Designing a nanobody against a winged helix-turn-helix regulator

A surface that mixes aromatic rings, charged side chains and exposed backbone poses a chemical problem: a binder must cover the nonpolar parts while replacing the hydrogen bonds that the polar parts made with water. The surface here belonged to a winged helix-turn-helix transcriptional regulator from a Chloroflexota bacterium, and the binder was a nanobody. All structures and outcomes below were predicted by computation, and nothing was measured in the laboratory.

Target sequence: MDEVVRAGDLEIDLGRRLVRRRGEVIPLSRTEWLLLQYLAANAGKVMGTAEVLRAVWGPEYEDDIQHLRVWISRLRRKLAAGQGESPGVIKTMQGVGYMLDAEAPAGDR

Starting nanobody: QVQLVESGGGLVQAGGSLRLSCAASGSISGDFRRGWYRQAPGKQRELVAAISIDGNIKYADSVKGRFTLSRDNAKNTVYLQMNSLKPEDTAVYYCNVWLGKYYWGQGTQVTVSS

The predicted pose of the binder on its target:
């Protein structure tokens, strides 16, 4: 059974390593996918900046805060494409880190 | 399973150059974080150079300006060009990859004589 994380109108399929909006695949670079995958695997949790950098880029990069900001911005832009000014699903927790704001699992909610 | 094979080590005089190669086996994309560490006798293993999944390169201060890390994705190989070598660069050089934990090669000896 493939695990799917839902955030806004996005369906993040962790098993197939794809993100879709209303059935349409949103093309991401490999780095963008790995960043999204990490946040989605931890949806609803605030993931610290160093923790995200270490997980996605490796331990040598854990202090590269601006690098992460750039990649979060790129990812946000692609996930928001075609949605106008709708709220983004990736939240910044100032001074702490980032969180994917996802729906609770299970289909009856 | 990840397998890494280093090559290119050897004996060289101070001021000389060597190029190390690290080939990854299987279907591993060259986009993974790859790096080189080294360990001299009696010392801890230390970072030499690393390249991130998005191509960001970091160098140890002791090698900046002398060593250049590069990546050939078609060959699934990373290279470490080592110029202006010093006796202090003598060590076993290990390549690695980060996949949630480090995977290491067997190492290649670099010896720099004065």
């Amino acid at each position: 059974m493939d695990e799917v994380v839902r955030a806004g109108d996005l369906e993040i399929d962790l098993g197939r390593r794809l993100v879709r909006r209303r059935g349409e695949v949103i093309p991401l670079s490999r780095t963008e996918w790995l960043l999204l995958q990490y946040l989605a695997a931890n949806a609803g949790k605030v993931m610290g900046t160093a923790e995200v950098l270490r997980a996605v880029w490796g331990p040598e990069y854990e202090d590269d805060i601006q690098h992460l900001r750039v990649w979060i911005s790129r990812l946000r832009r692609k996930l928001a494409a075609g949605q106008g000014e709708s709220p983004g699903v990736i939240k910044t927790m100032q001074g702490v880190g980032y969180m994917l704001d996802a729906e609770a699992p299970a289909g009856d909610r | 399973q990840v397998q890494l094979v280093e090559s290119g080590g050897g004996l060289v005089q101070a001021g000389g150059s060597l190029r190390l190669s690290c080939a990854a086996s299987g279907s591993i994309s060259g986009d993974f974080r790859r790096g080189w560490y080294r360990q001299a006798p009696g010392k801890q293993r230390e970072l030499v150079a690393a390249i991130s999944i998005d191509g960001n390169i970091k160098y140890a201060d002791s090698v900046k300006g002398r060593f250049t890390l590069s990546r050939d994705n078609a060959k699934n190989t990373v290279y470490l060009q080592m110029n202006s070598l010093k006796p202090e660069d003598t060590a076993v050089y290990y390549c690695n990859v980060w996949l949630g934990k480090y995977y290491w090669g067997q190492g290649t000896q670099v010896t720099v004589s004065s």

Residues are numbered sequentially along each chain, without an antibody numbering scheme. The site centred on the target's loop G58, P59, E60, Y61 and D64, flanked by helical residues including R30, T31, W57, H67 and W71. Each trial mutated the template, meaning the best nanobody so far, and was compared with it.

Trial 1. S52->L + Y102->F changed a CDR2 serine that lay against target Y61 with a backbone hydrogen bond, and a CDR3 tyrosine that touched target P59 and hydrogen-bonded to E60. The variant ranked far worse and had no reliable placement. Leucine may have crowded Y61, and phenylalanine lacks the hydroxyl to offer E60, but the two effects could not be separated.

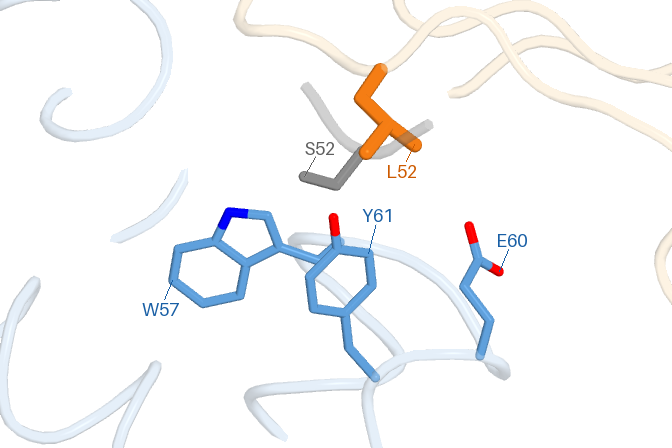
S52->L beside target W57, E60 and Y61, with the old side chain gray, the new one orange and target residues blue. In every panel, a dashed line is a polar contact in that particular model; only those that persist from model to model count as bonds in the text.

Trial 2. S52->V + I53->D altered the same serine and its CDR2 neighbour, which rested on target T31 and L34. By the score the pair was far inferior, and its position was uncertain. A branched residue beside Y61 or a charge on a largely nonpolar patch could each have been responsible.

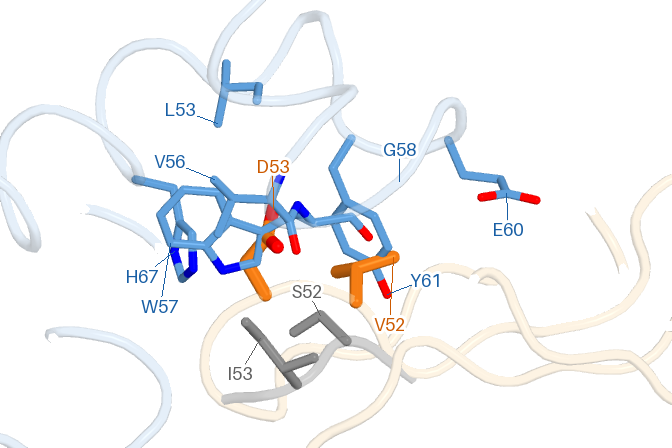
S52->V + I53->D laid onto the earlier pose, near target V56, W57, Y61 and H67.

Trial 3. S52->N + W98->R combined the serine beside target Y61 with a CDR3 tryptophan that covered target G58 and P59 and hydrogen-bonded to the R54 backbone. It ranked far worse, without a dependable binding mode. Losing the broad ring was a plausible cause, although enlarging residue 52 remained another.

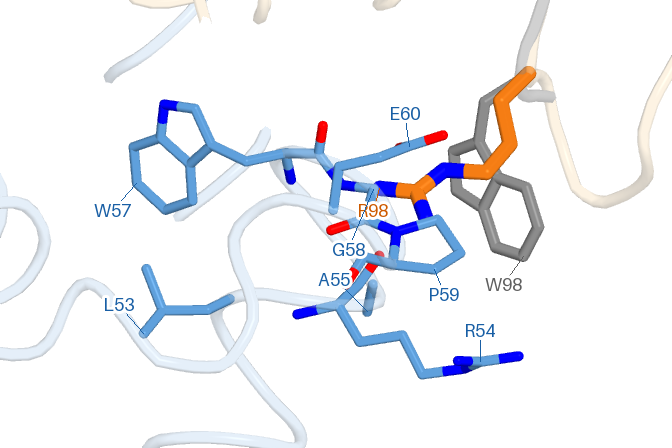
W98->R laid onto the earlier pose, near target R54, A55, G58 and P59.

Trial 4. S29->P changed a CDR1 residue that had no persistent contact with the target. This design ranked better and became the template. Proline made no persistent contact either, so contacts did not explain the gain; it may have stiffened the loop in a useful shape.

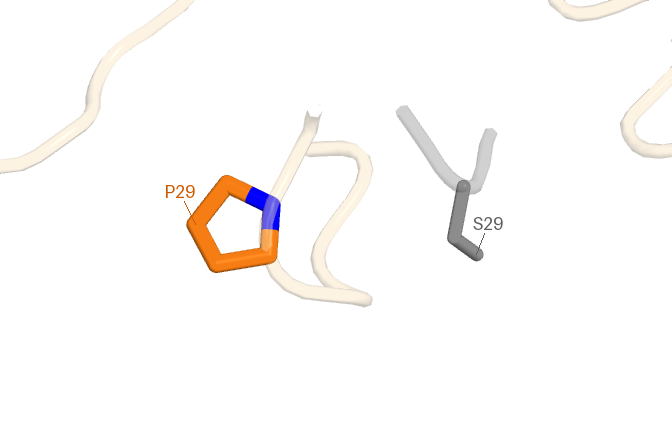
S29->P with the old binder laid onto the new pose and no target residue close enough to draw.

Trial 5. I57->Y replaced a CDR2 residue that only grazed target Y61. The result was inferior by the score. Tyrosine remained just as marginal, leaving no clear explanation at the interface.

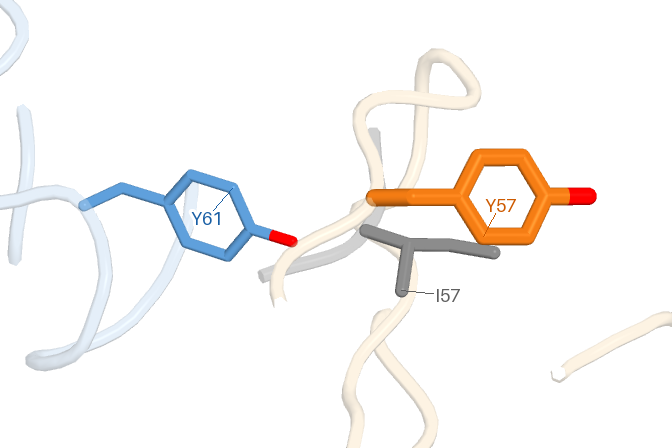
I57->Y near target Y61.

Trial 6. I51->K changed another CDR2 residue at the fringe of target Y61. It ranked far worse, and the complex could not be modelled with confidence. This position usually faces a nanobody's core, where a charge might disturb the strand that meets the target.

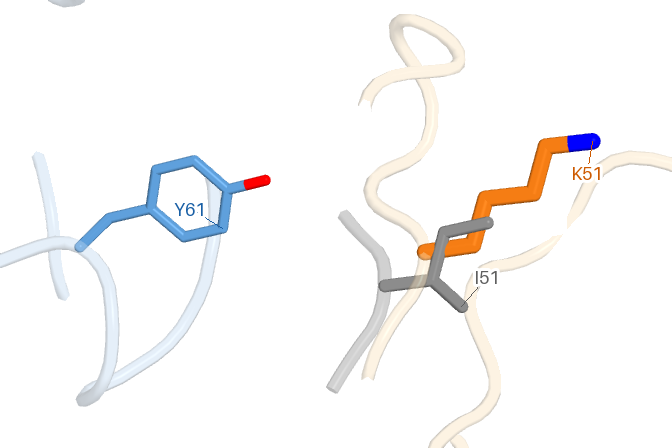
I51->K near target Y61.

Trial 7. R33->K exchanged a CDR1 arginine that leaned on target W57. The variant ranked worse. Lysine formed a salt bridge with target E60 but gave up the W57 contact, suggesting that touching the tryptophan was worth more here than pairing charges.

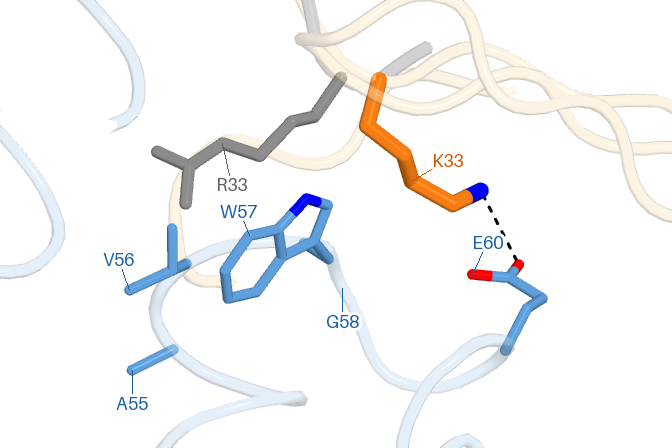
R33->K near target V56, W57 and E60.

Trial 8. I57->R + Y102->A changed the isoleucine skimming target Y61 and the tyrosine that met P59 and E60. The combination was far inferior by the score, with no trustworthy pose. Alanine removed both ring and hydroxyl, a likely cost, but the arginine may have contributed.

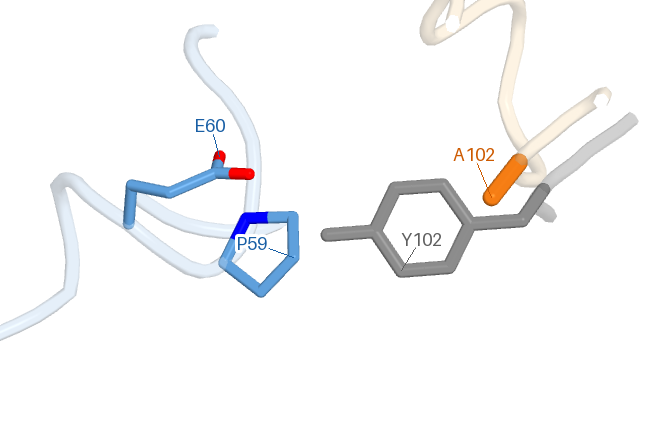
Y102->A near target P59 and E60.

Trial 9. N56->L replaced a CDR2 asparagine that lay against target Y61 and bonded to it through backbone. It ranked better and was carried forward. Leucine kept those contacts and also reached target H67, probably because a nonpolar side chain suited the space between the rings. Binder A50 now touched Y61, I51 gained a backbone hydrogen bond to it, and K58 traded packing against E60 for a bond to its backbone, while I53 lost target L34.

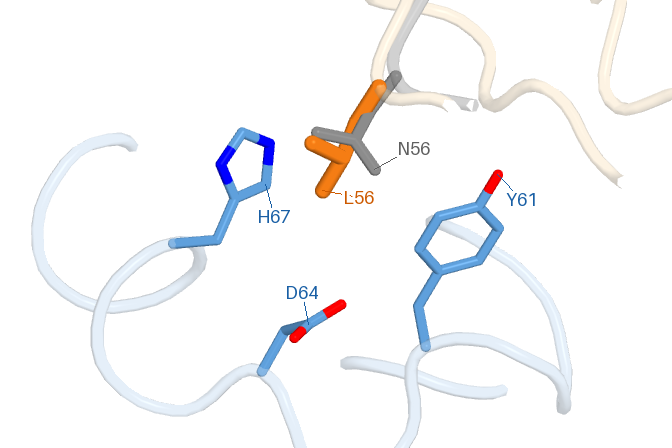
N56->L near target Y61, D64 and H67.

Trial 10. F32->Y + D54->L altered a CDR1 ring resting on target R30 and a CDR2 aspartate that touched target W57 and W71 and hydrogen-bonded to both and to H67. The design ranked far worse and could not be placed reliably. Leucine cannot accept hydrogen bonds from those ring NH groups, making it the likelier cause, though it was not tested alone.

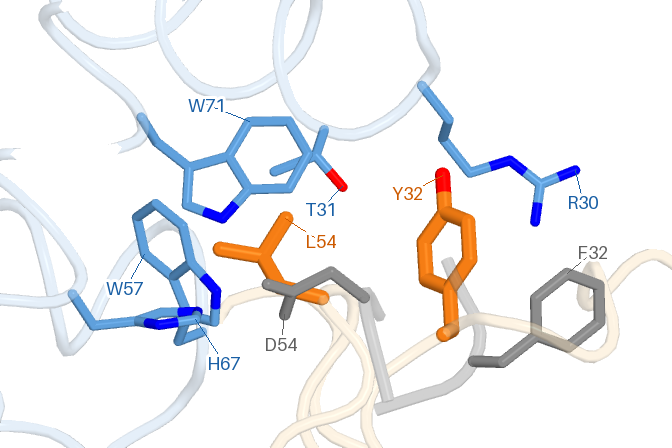
F32->Y + D54->L laid onto the earlier pose, near target R30, W57, H67 and W71.

Trial 11. W98->M replaced the tryptophan that covered target G58 and P59 and bonded to the R54 backbone. This single mutation was far inferior by the score. Methionine only brushed G58, and a new contact between binder D31 and target R30 did not compensate. The flat ring and its NH donor apparently both had a part to play.

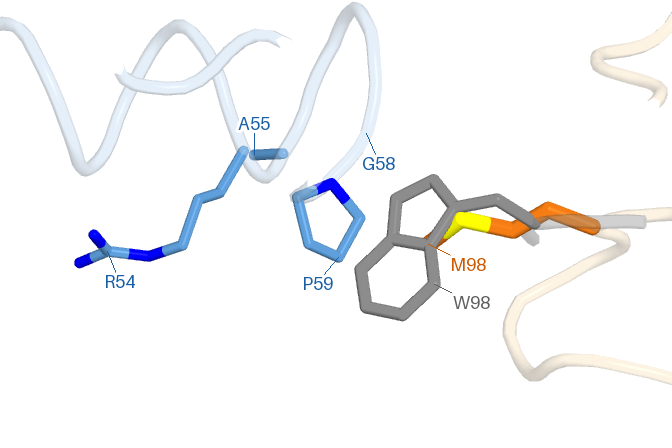
W98->M near target R54, A55, G58 and P59.

Trial 12. R33->T + I53->L changed the arginine, which now touched target W57 and hydrogen-bonded to the A55 and V56 backbone, and the isoleucine, now against target R30 and T31. Superior by the score, the pair became the template. Threonine bonded to the W57 backbone and touched W57 and Y61, leucine met T31, V56 and W57, and binder W98 gained a bond to the target's A55 backbone. A closer fit around W57 may explain the gain, but neither mutation could be credited alone.

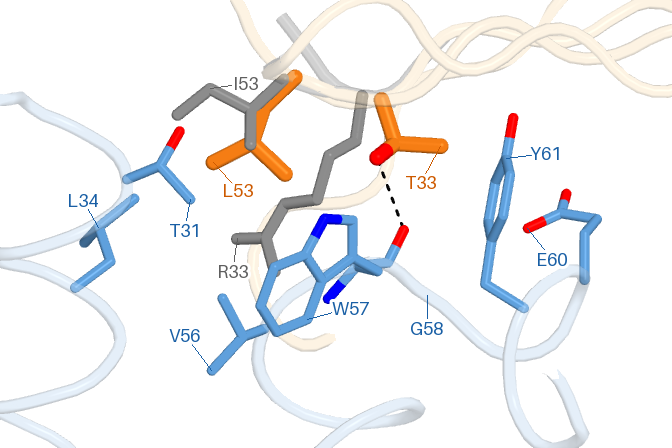
R33->T + I53->L near target T31, V56, W57 and Y61.

Trial 13. F32->S + G55->D changed a ring that by now scarcely reached target L34 and a CDR2 glycine with no lasting target contact. The ranking was about level, so the template stayed. Serine grazed target R30 and aspartate found no steady partner. Binder P29 and D31 gained contact with R30, D31 through a salt bridge as well, while T33 lost target Y61, and these shifts may have cancelled.

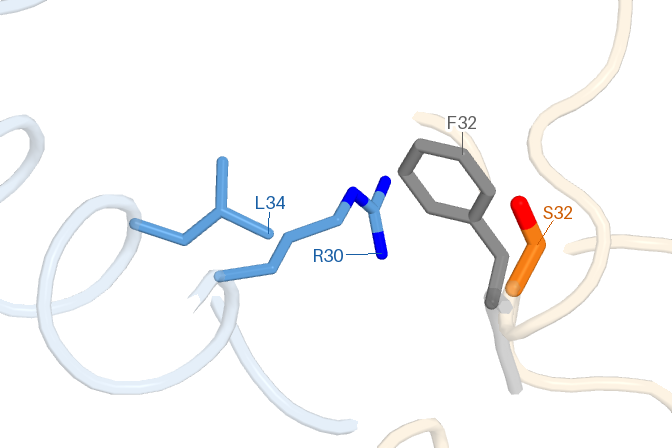
F32->S near target R30 and L34.

Trial 14. L56->I replaced the leucine touching target Y61 and H67 with its isomer. The two were essentially tied, and leucine was retained. Isoleucine kept the same contacts, including the backbone bond to Y61, suggesting that nonpolar bulk mattered more than branching.

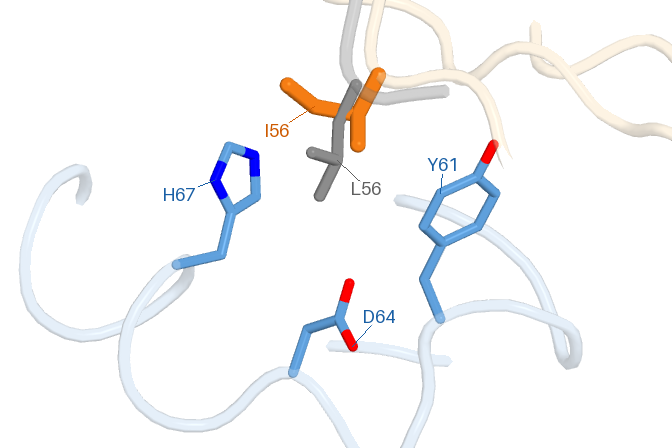
L56->I near target Y61, D64 and H67.

Trial 15. I57->F + K58->Y changed the isoleucine at the edge of target Y61 and a CDR2 lysine that touched Y61, bonded to the E60 backbone and formed a salt bridge with D64. The variant ranked far worse, its placement unresolved. Losing a positive charge beside an acidic loop probably hurt, although a ring at 57 had already ranked worse alone.

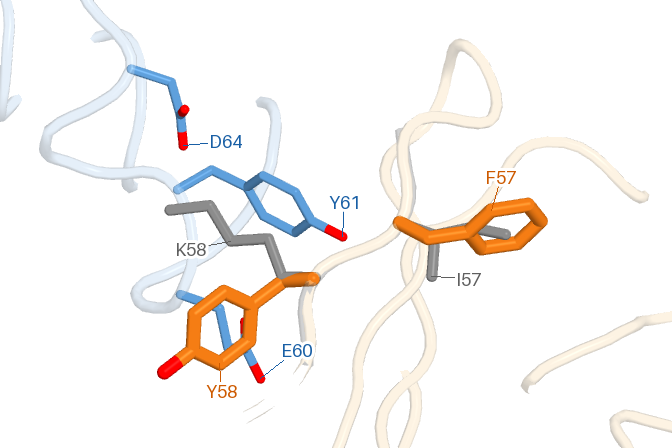
I57->F + K58->Y laid onto the earlier pose, near target E60, Y61 and D64.

Trial 16. I51->R + D54->S altered the isoleucine with a backbone bond to target Y61 and the aspartate bonded to target W57, H67 and W71. The score made this far inferior, and no convincing complex emerged. A positive charge at 51 had been costly alone, so the effect of losing the carboxylate could not be isolated.

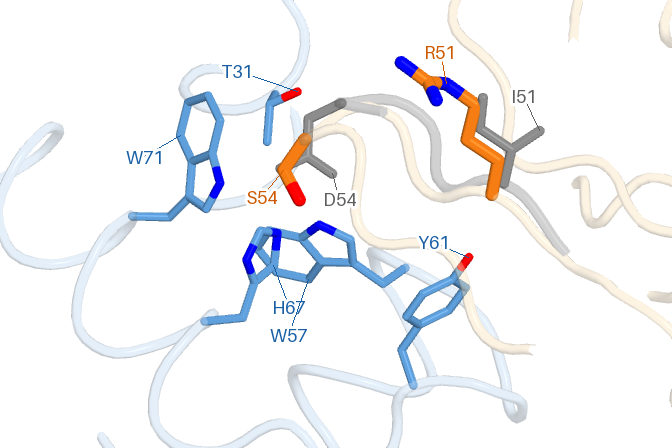
I51->R + D54->S laid onto the earlier pose, near target W57, Y61, H67 and W71.

Trial 17. A50->Y + S52->L changed two CDR2 residues that lay against target Y61 and made backbone bonds to it, with A50 also touching E60. It ranked far worse and lacked a credible pose. Larger side chains may have held the backbones apart, consistent with every variant at 52, though each carried a second mutation.

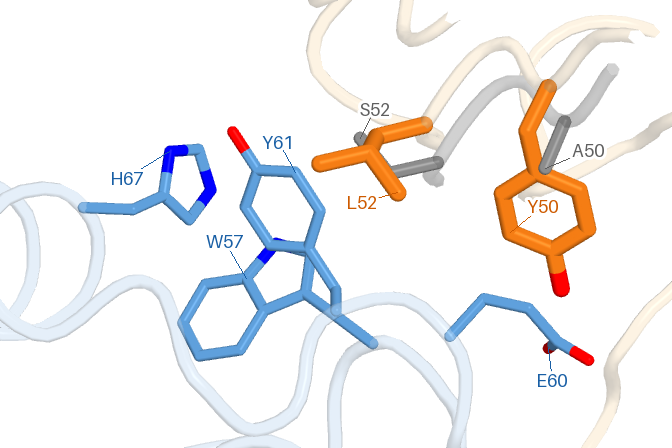
A50->Y + S52->L near target W57, E60, Y61 and H67.

Trial 18. L53->F + W98->F changed the leucine against target T31, V56 and W57 and the tryptophan over G58 and P59, which bonded to the R54 and A55 backbone. The pair ranked worse. Binder F53 added target L34, and F98 touched A55, W57, G58 and P59, but the hydrogen bonds from 98 vanished and binder D54 stopped packing against target W71. Extra nonpolar contact apparently did not repay those losses.

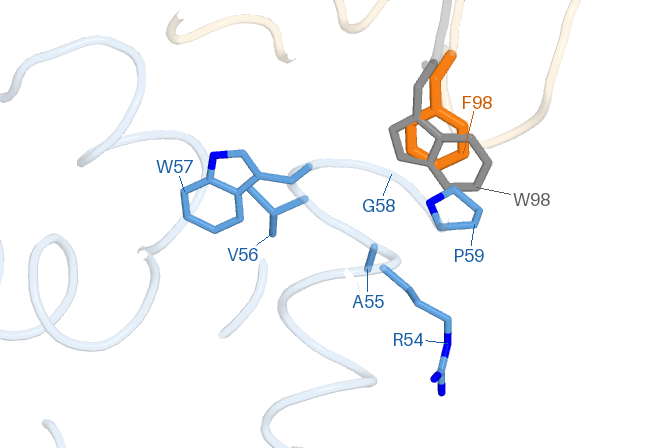
W98->F near target R54, A55, W57, G58 and P59.

The best design came from trial 12 and carried S29->P + R33->T + I53->L + N56->L. It ranked far better than the start, with a confidently predicted interface.

Final nanobody: QVQLVESGGGLVQAGGSLRLSCAASGSIPGDFTRGWYRQAPGKQRELVAAISLDGLIKYADSVKGRFTLSRDNAKNTVYLQMNSLKPEDTAVYYCNVWLGKYYWGQGTQVTVSS

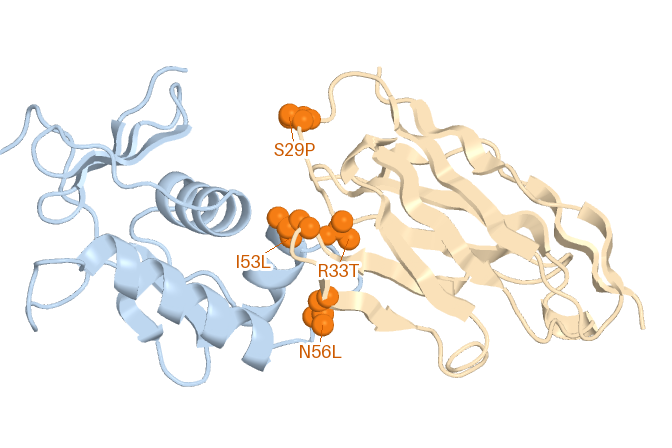
The final complex, with the target pale blue, the binder pale orange and side chains that differ from the start as orange spheres.

The predictions favored a binder whose CDR2 backbone bonded to target Y61, with small residues at 50 and 52, isoleucine at 51 and 57, and leucine or isoleucine at 56. Around target W57 they favored binder T33 with L53, and D54 to accept hydrogen bonds from target W57, H67 and W71. Binder W98 supplied a broad ring over target G58 and P59 and a donor for the neighbouring backbone. The target's acidic residues were met by binder Y37 and Y102 at E60 and by K58 at D64, while proline at binder position 29 helped without steady contact.

The predictions argued most directly against a positive charge at 51, lysine at 33, tyrosine at 57 and methionine at 98. Bulk at 50 or 52 and replacement of D54, K58 or Y102 also looked unfavorable, although that evidence came only from paired mutations.